# Fitting a minibinder to a winged helix-turn-helix regulator

The surface covered by this binder combines a short, partly greasy stretch of helix with neighbouring strands and loops that carry lysines and arginines. It belongs to a winged helix-turn-helix transcriptional regulator from Actinomycetota. All structures and binding outcomes here come from computation, not from experiment.

Target sequence: MPVQHSASLAVPAAQPRGDQCPIDRTLGVVGSRPALLLLREAFYGARRFDDLARGVGVSDAVAAQRLKELVAAGVLEKEPYQEPGQRTRHEYVLTEAGHELLPVVLGLLAWGERHAAGARTSITASHADCGAPVEPVLMCAEGHRVAEDDVLVTAARRQPARQSAR

Starting binder, 82 residues: QTPEMRAENRAVMGEQIAEFEENIAFLSENGVDVSDLEAMLARIQAIYNESPDGAESKGDFLDFQDESDALEEAVEAAKAAQ

Folding the sequences together gives this model.
Amino acid sequence: MPVQHSASLAVPAAQPRGDQCPIDRTLGVVGSRPALLLLREAFYGARRFDDLARGVGVSDAVAAQRLKELVAAGVLEKEPYQEPGQRTRHEYVLTEAGHELLPVVLGLLAWGERHAAGARTSITASHADCGAPVEPVLMCAEGHRVAEDDVLVTAARRQPARQSAR
Amino acid sequence: QTPEMRAENRAVMGEQIAEFEENIAFLSENGVDVSDLEAMLARIQAIYNESPDGAESKGDFLDFQDESDALEEAVEAAKAAQ
């Protein structure tokens, strides 16, 4: 059953919905293949540049640029480390905002396992305590599990844009 | 890394150096003492020149990125002090 749409939502859109859409702005941060795969590697526990880059399989220049963008957007932050006799280097650590992207990454994993041509299950996500598979689900703010046909999409009243640096 | 990836690394590094040269020239034209910035760029250039076929080791690439991040920060600070 499809998502519900209120009368306030233009369906179909009469024009582009604009670049202030939160989905669009999020894609500006993580909407490239290397960026999402670097985020995946961070969730899998990679912290150092060479481990992150190797897990994705892109050039060092591509990895460096995407990591810089993820840091600038507040998804990752750099933490210094230094091994004895070595130059100070940096590790990349998920921020609180970065951790909030886990359901997106797990959503991609779950969808790919079921639907993506050529996908193979080699890494799984499970509840550490009971062992059951973890999948993202829709929950409303009141704690109800929400089916797709119980989702209502509405055009919202205009609100001030979010301030940077929050 | 593949030969294509190493060539990409070197092309990107060259573009970063060119951008720094432009920023430093702009600051110098506006009366900023850029001598510290020029010294930082010289170190970056030296790393780049020592790896003519791209970054031959991970350490060389990381050194280049670390020095470039420091120079970028210093350039931005000099711009803000204008």

The binder faces the target with its first and third helices. Each trial alters the parent sequence, meaning the best design so far, and is compared with it.

## 1. Gln1Met

Briefly: what does Gln1Met do to binding?

Prediction: It impairs it severely. In the parent sequence, this N-terminal glutamine rests against the target's Asp60 and hydrogen bonds to its side chain and backbone. Methionine's side chain cannot donate such bonds, which may be why the variant finds no reliable placement. The starting design stays.

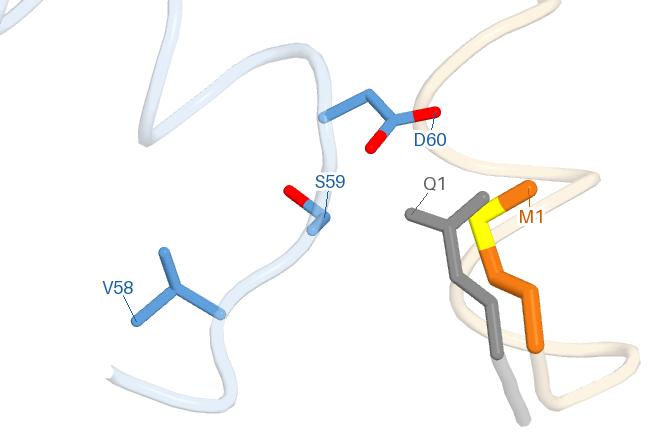
Gln1Met beside target Val58, Ser59 and Asp60, with the old side chain gray, the new one orange and target residues blue. The close-ups each come from a single predicted structure, whose polar contacts are dashed; some don't hold up in repeat predictions, and the text doesn't count them.

## 2. Met5Phe, Glu8Arg and Glu67Ser

How would you characterise the impact of Met5Phe, Glu8Arg and Glu67Ser on the bound state?

Prediction: It is strongly destabilised. On helix 1, Met5 lies against the target's Val58 and Ser59, and Glu8 hydrogen bonds to that serine. On helix 3, Glu67 pairs with the target's Arg87. Added bulk, reversed charge or the missing acid could each hurt, but no trustworthy pose emerges, and all are discarded.

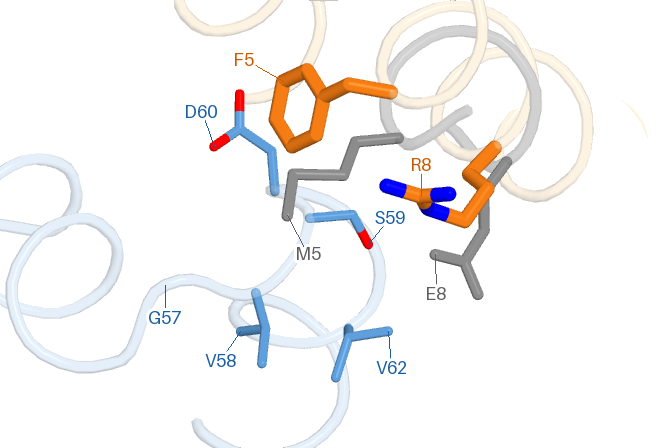
Met5Phe and Glu8Arg, laid onto the parent's pose, near target Val58, Ser59 and Val62.

## 3. Glu8Lys and Lys58Ala

Is the variant with Glu8Lys and Lys58Ala predicted to be the better binder?

Prediction: No, it is far worse. Lysine at position 8 cannot accept a hydrogen bond from the target's Ser59. Alanine at 58 gives up a long side chain that touches the target's Phe49 and Asp50 and forms a salt bridge with Asp60. Either loss could explain the uncertain docking, and neither substitution is kept.

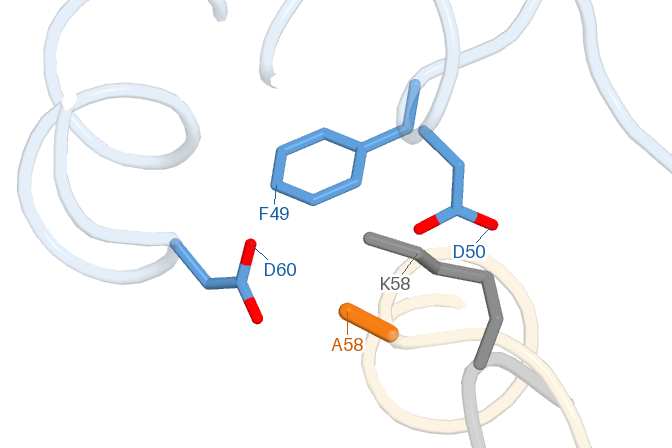
Lys58Ala with target Phe49, Asp50 and Asp60.

## 4. Glu67Asp

How does Glu67Asp change affinity for the target?

Prediction: It probably raises it. Both acids form a salt bridge with the target's Arg87, so the contacts alone do not explain the gain. Aspartate is one carbon shorter and may have less freedom to lose on pairing. Asp67 joins the parent sequence.

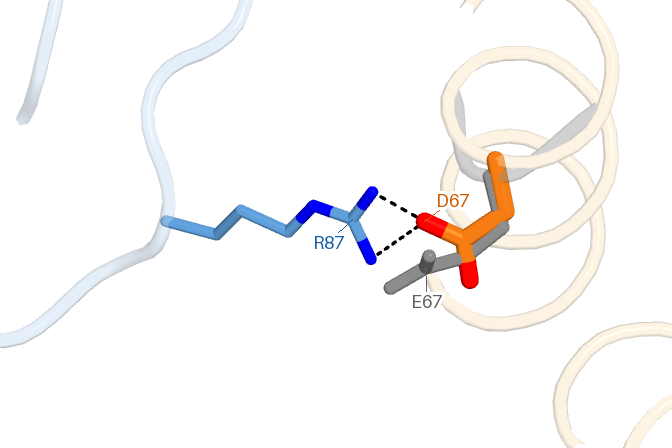
Glu67Asp and target Arg87.

## 5. Ala11Arg and Gln65Met

Briefly: what do Ala11Arg and Gln65Met do to binding?

Prediction: They improve it. Position 11, on helix 1, has no lasting target contact in either form. On helix 3, Gln65 touches the target's Ala64, while methionine also reaches Phe49, a natural partner for a flexible, nonpolar chain. The binder's Glu8 gains packing on target Ser59 and Val62, though Gln1, Lys58 and Asp63 lose some of theirs. Methionine is the likelier contributor, but is not tested alone. Both are carried forward.

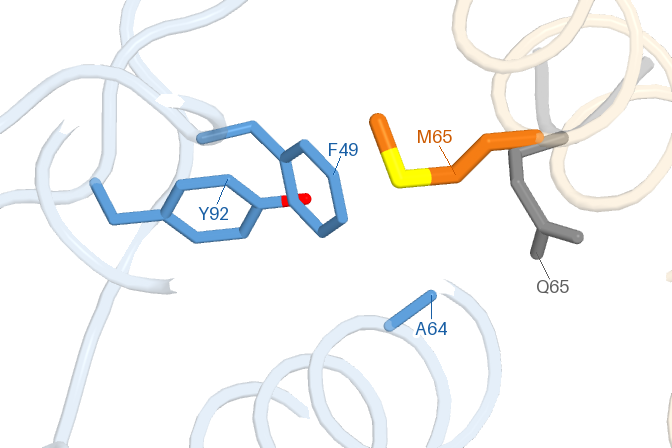
Gln65Met among target Phe49, Ala64 and Tyr92.

## 6. Val12Pro

How would you characterise the impact of Val12Pro on the bound state?

Prediction: It is destabilised. Proline still sits against the target's Ala61, as valine does, but the binder's Glu8, a turn away, loses its hold on target Ser59 and Val62. Proline lacks the backbone hydrogen a helix relies on, so it may distort helix 1. Valine stays.

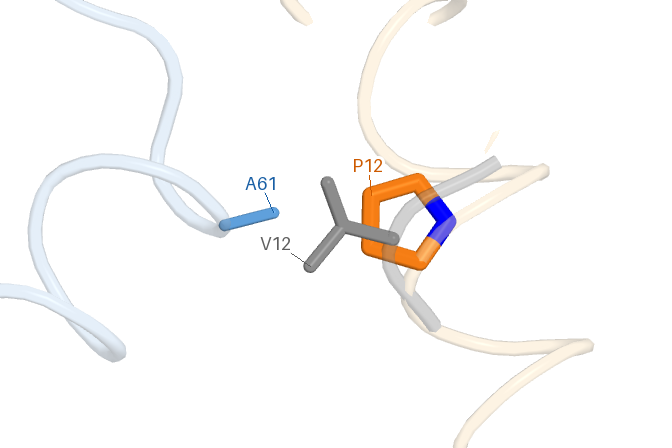
Val12Pro against target Ala61.

## 7. Met65Tyr

Is the Met65Tyr variant predicted to be the better binder?

Prediction: No, it is worse. Tyrosine keeps touching the target's Ala64 and adds hydrogen bonds to that residue's backbone and to Tyr92, but loses methionine's contact with Phe49. New polar bonds apparently do not repay the lost nonpolar packing, so Met65 remains.

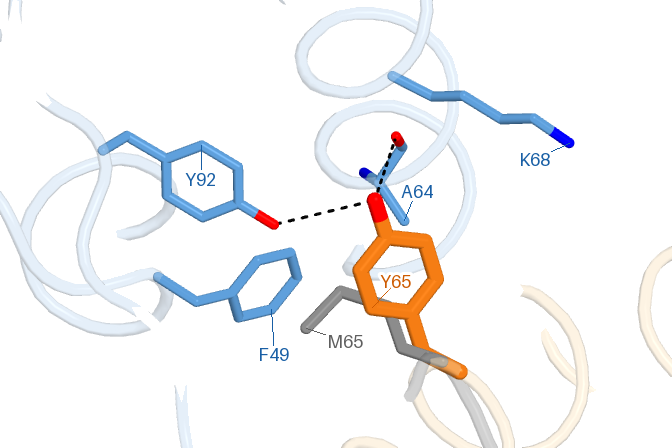
Met65Tyr with target Phe49, Ala64, Lys68 and Tyr92.

## 8. Gln16Leu and Lys58Asn

How do Gln16Leu and Lys58Asn change affinity for the target?

Prediction: They probably lower it. The binder's Gln16 only grazes the target's Gln65, and leucine makes no stable contact. Asn58 hydrogen bonds to target Asp50 and Asp60, but cannot form lysine's salt bridge with Asp60. The binder's Met65 also slips off target Phe49. A positive charge may suit this acidic spot better, though the causes cannot be separated. Both are dropped.

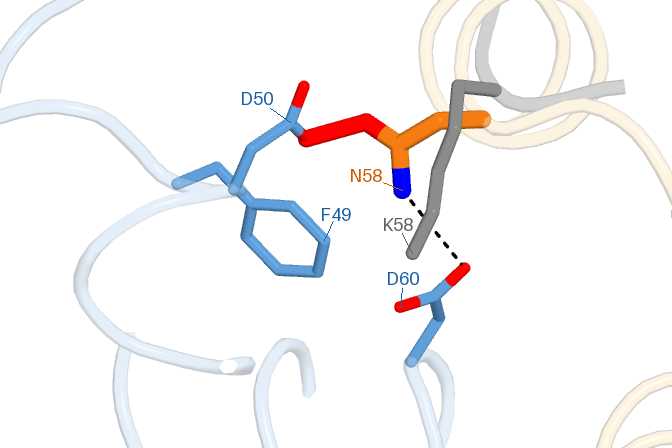
Lys58Asn near target Phe49, Asp50 and Asp60.

## 9. Met40Asp

Briefly: what does Met40Asp do to binding?

Prediction: It has essentially no effect. Position 40 is on helix 2, where neither side chain engages the target, which probably explains why such a large chemical change passes unnoticed. The parent sequence is unchanged.

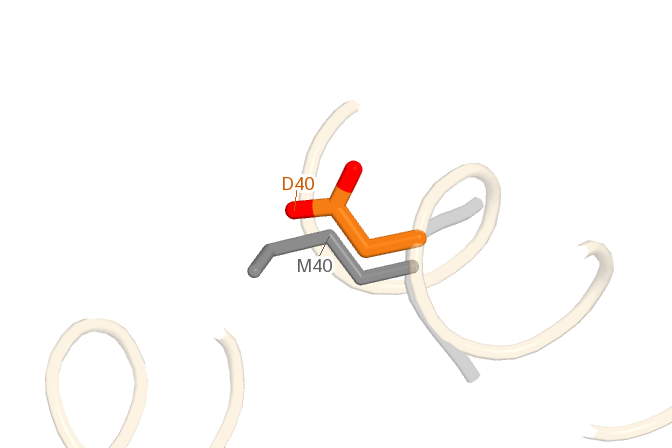
Met40Asp, with no target residue close enough to draw.

## 10. Asp66Ser

How would you characterise the impact of Asp66Ser on the bound state?

Prediction: It is destabilised. Asp66, on helix 3, forms a salt bridge with the target's Arg89. Serine instead touches Arg87 and hydrogen bonds to the backbone of Thr88. Those contacts seem a poor exchange for a charge pair on this arginine-rich stretch, and aspartate is retained.

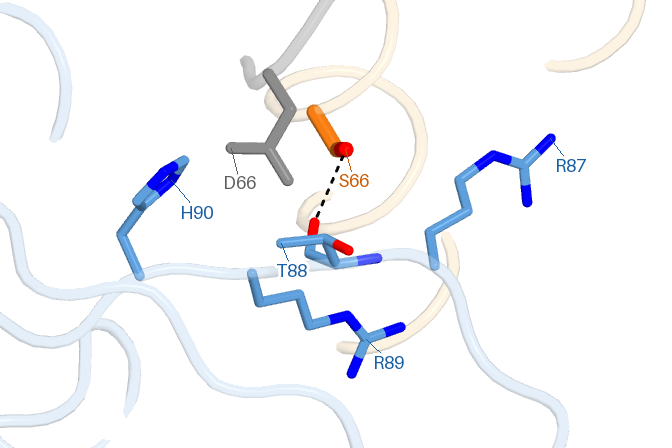
Asp66Ser beside target Arg87, Thr88, Arg89 and His90.

## 11. Lys58Phe, Phe61Asp and Asp67Glu

Is the variant with Lys58Phe, Phe61Asp and Asp67Glu predicted to be the better binder?

Prediction: No, it is much worse. In the parent sequence, Phe61 nestles among the target's Phe49, Asp60, Ala61 and Ala64. In the variant, the binder shifts: Phe58 covers part of that patch, Asp61 merely brushes target Arg87 and Arg89, and Glu67 loses the bridge to Arg87. Replacing the central ring with a charge is a plausible cause, though not an isolated one. Nothing is kept.

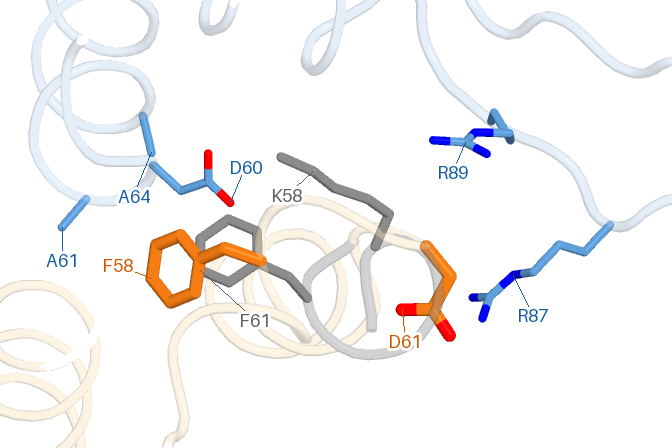
Lys58Phe and Phe61Asp, with the old binder laid onto the new pose, near target Asp60, Ala61, Ala64, Arg87 and Arg89.

## 12. Glu72Gln

How does Glu72Gln change affinity for the target?

Prediction: It probably leaves it about the same. Glu72, further along helix 3, pairs with the target's Lys68, which neutral glutamine hardly reaches. The bridge from binder Lys58 to target Asp60 also disappears. Neither pairing seems essential here, and the parent sequence stands.

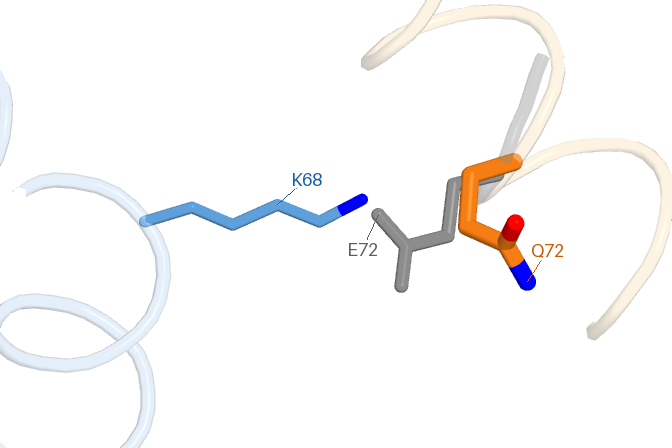
Glu72Gln and target Lys68.

## 13. Met5Val and Asp63Trp

Briefly: what do Met5Val and Asp63Trp do to binding?

Prediction: They impair it greatly. Valine has less reach than methionine toward the target's Val58 and Ser59, and favours helices less. Tryptophan puts a bulky, neutral ring where Asp63 bridges the target's Arg87 and Arg89. With no dependable pose, the blame cannot be divided. Both are rejected.

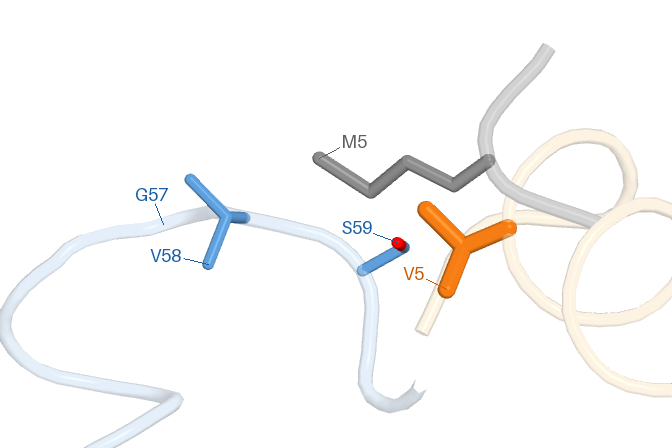
Met5Val near target Gly57, Val58 and Ser59.

## 14. Asp69Glu

How would you characterise the impact of Asp69Glu on the bound state?

Prediction: It is largely unaltered. Either acid on this turn of helix 3 pairs with the target's Lys78, suggesting that charge matters more than length. Glu8's packing on target Ser59 and Val62 vanishes without evident cost, a reminder that not every lost contact matters. Asp69 stays.

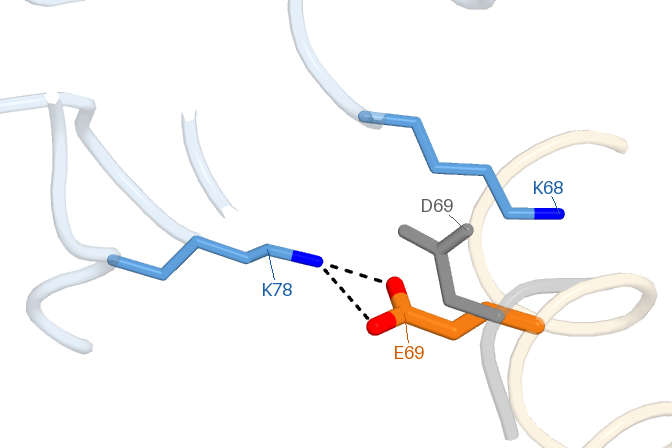
Asp69Glu with target Lys68 and Lys78.

## 15. Met5Leu, Glu56Pro and Glu72Asp

Is the variant with Met5Leu, Glu56Pro and Glu72Asp predicted to be the better binder?

Prediction: Yes, it is better. Leu5 keeps methionine's contact with target Val58, though not Ser59. Position 56, in a loop, stays clear of the target. Asp72 retains the bridge to target Lys68 and now also lies against it.

Helix 1 seems to settle closer: Glu8 bonds to the target's Ser59 backbone, Asn9 touches that serine, and Val12 reaches target Gln65. Binder Lys58 loses its bridge to Asp60. No single substitution can claim the gain, and all enter the parent sequence.

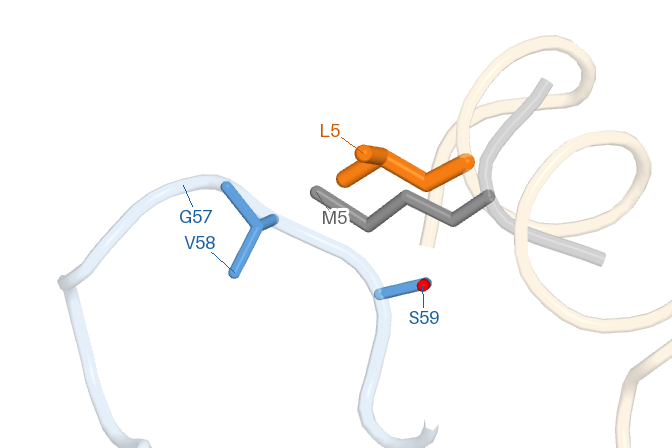
Met5Leu beside target Gly57, Val58 and Ser59.

## 16. Glu8Phe and Phe61Leu

How do Glu8Phe and Phe61Leu change affinity for the target?

Prediction: They probably lower it sharply. Phenylalanine cannot reproduce Glu8's hydrogen bonds to the target's Ser59, and leucine offers less surface than Phe61 to the patch around target Phe49 and Ala64. Either might account for the lack of a credible pose. Neither is adopted.

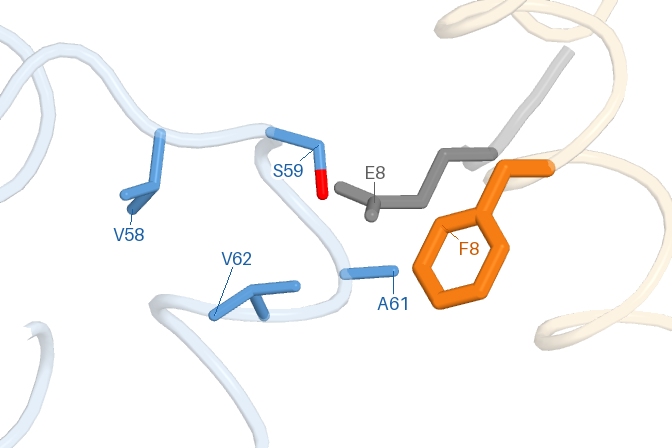
Glu8Phe near target Val58, Ser59, Ala61 and Val62.

## 17. Gln16Tyr, Arg43Met and Met65Glu

Briefly: what do Gln16Tyr, Arg43Met and Met65Glu do to binding?

Prediction: They impair it badly. Tyr16 gains contact with the target's Gln65, while position 43, on helix 2, remains away from the interface. Glu65 touches target Ala64 but loses Phe49, bringing a charge to a nonpolar spot. That echoes the tyrosine result at this position, although the other substitutions may contribute. All are discarded.

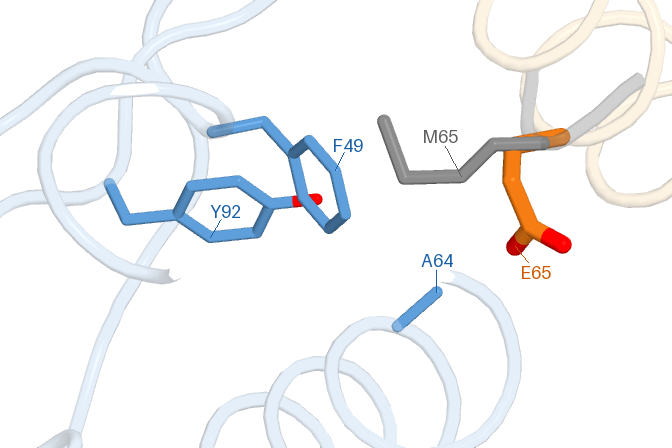
Met65Glu among target Phe49, Ala64 and Tyr92.

## 18. Val12Ile, Leu62Ile and Asp69Arg

How would you characterise the impact of Val12Ile, Leu62Ile and Asp69Arg on the bound state?

Prediction: It is heavily destabilised. Ile12 keeps target Ala61 but loses Gln65, and Ile62 keeps target Arg89 but loses Phe49. Asp69's bridges to target Lys68 and Lys78 give way to an arginine pressed against Lys78. Repulsion and poorer packing may both contribute, and the parent sequence is retained.

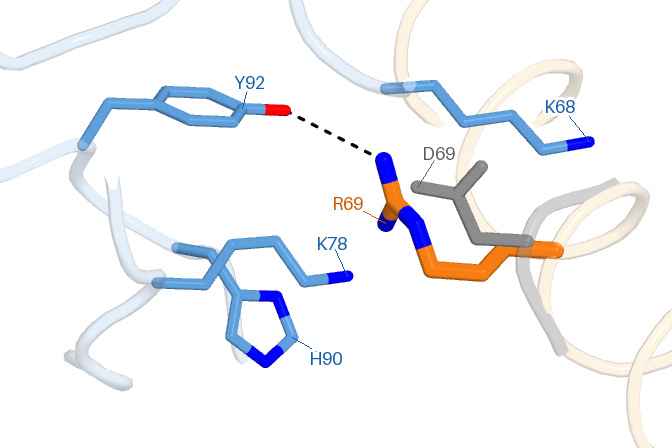
Asp69Arg with target Lys68, Lys78, His90 and Tyr92.

## What this target asks of a binder

The best design comes from trial 15 and carries Met5Leu, Ala11Arg, Glu56Pro, Gln65Met, Glu67Asp and Glu72Asp. It is predicted to bind far better than the starting design, with a confidently modelled interface.

Final sequence: QTPELRAENRRVMGEQIAEFEENIAFLSENGVDVSDLEAMLARIQAIYNESPDGAPSKGDFLDFMDDSDALDEAVEAAKAAQ

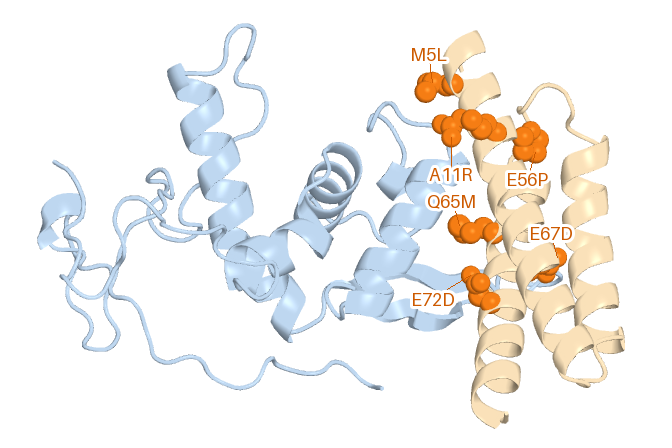
The final complex, with the target pale blue, the binder pale orange and side chains that differ from the start as orange spheres.

The predictions favour a nonpolar centre on helix 3, with binder Phe61, Leu62 and Met65 gathered around the target's Phe49. Around it they favour matched charges: aspartates at 63, 66 and 67 for the target's Arg87 and Arg89, an acid at 69 for Lys68 and Lys78, and Lys58 beside Asp50. Asp72 also meets Lys68, though charge there seems less important.

On helix 1, the favoured arrangement has Leu5 and Val12 on small nonpolar target residues, with Glu8 and Asn9 hydrogen bonding along target Ser59 to Ala61. Gln1 is worth keeping: it has no steady contact in the final model, but replacing it early on is very costly.

The models argue against proline at 12, tyrosine at 65 and serine at 66. With less certainty, because the substitutions come in groups, they also discourage replacing Glu8, Lys58, Phe61 or Asp63, placing charge in the nonpolar centre, and pointing a positive side chain at the target's lysines.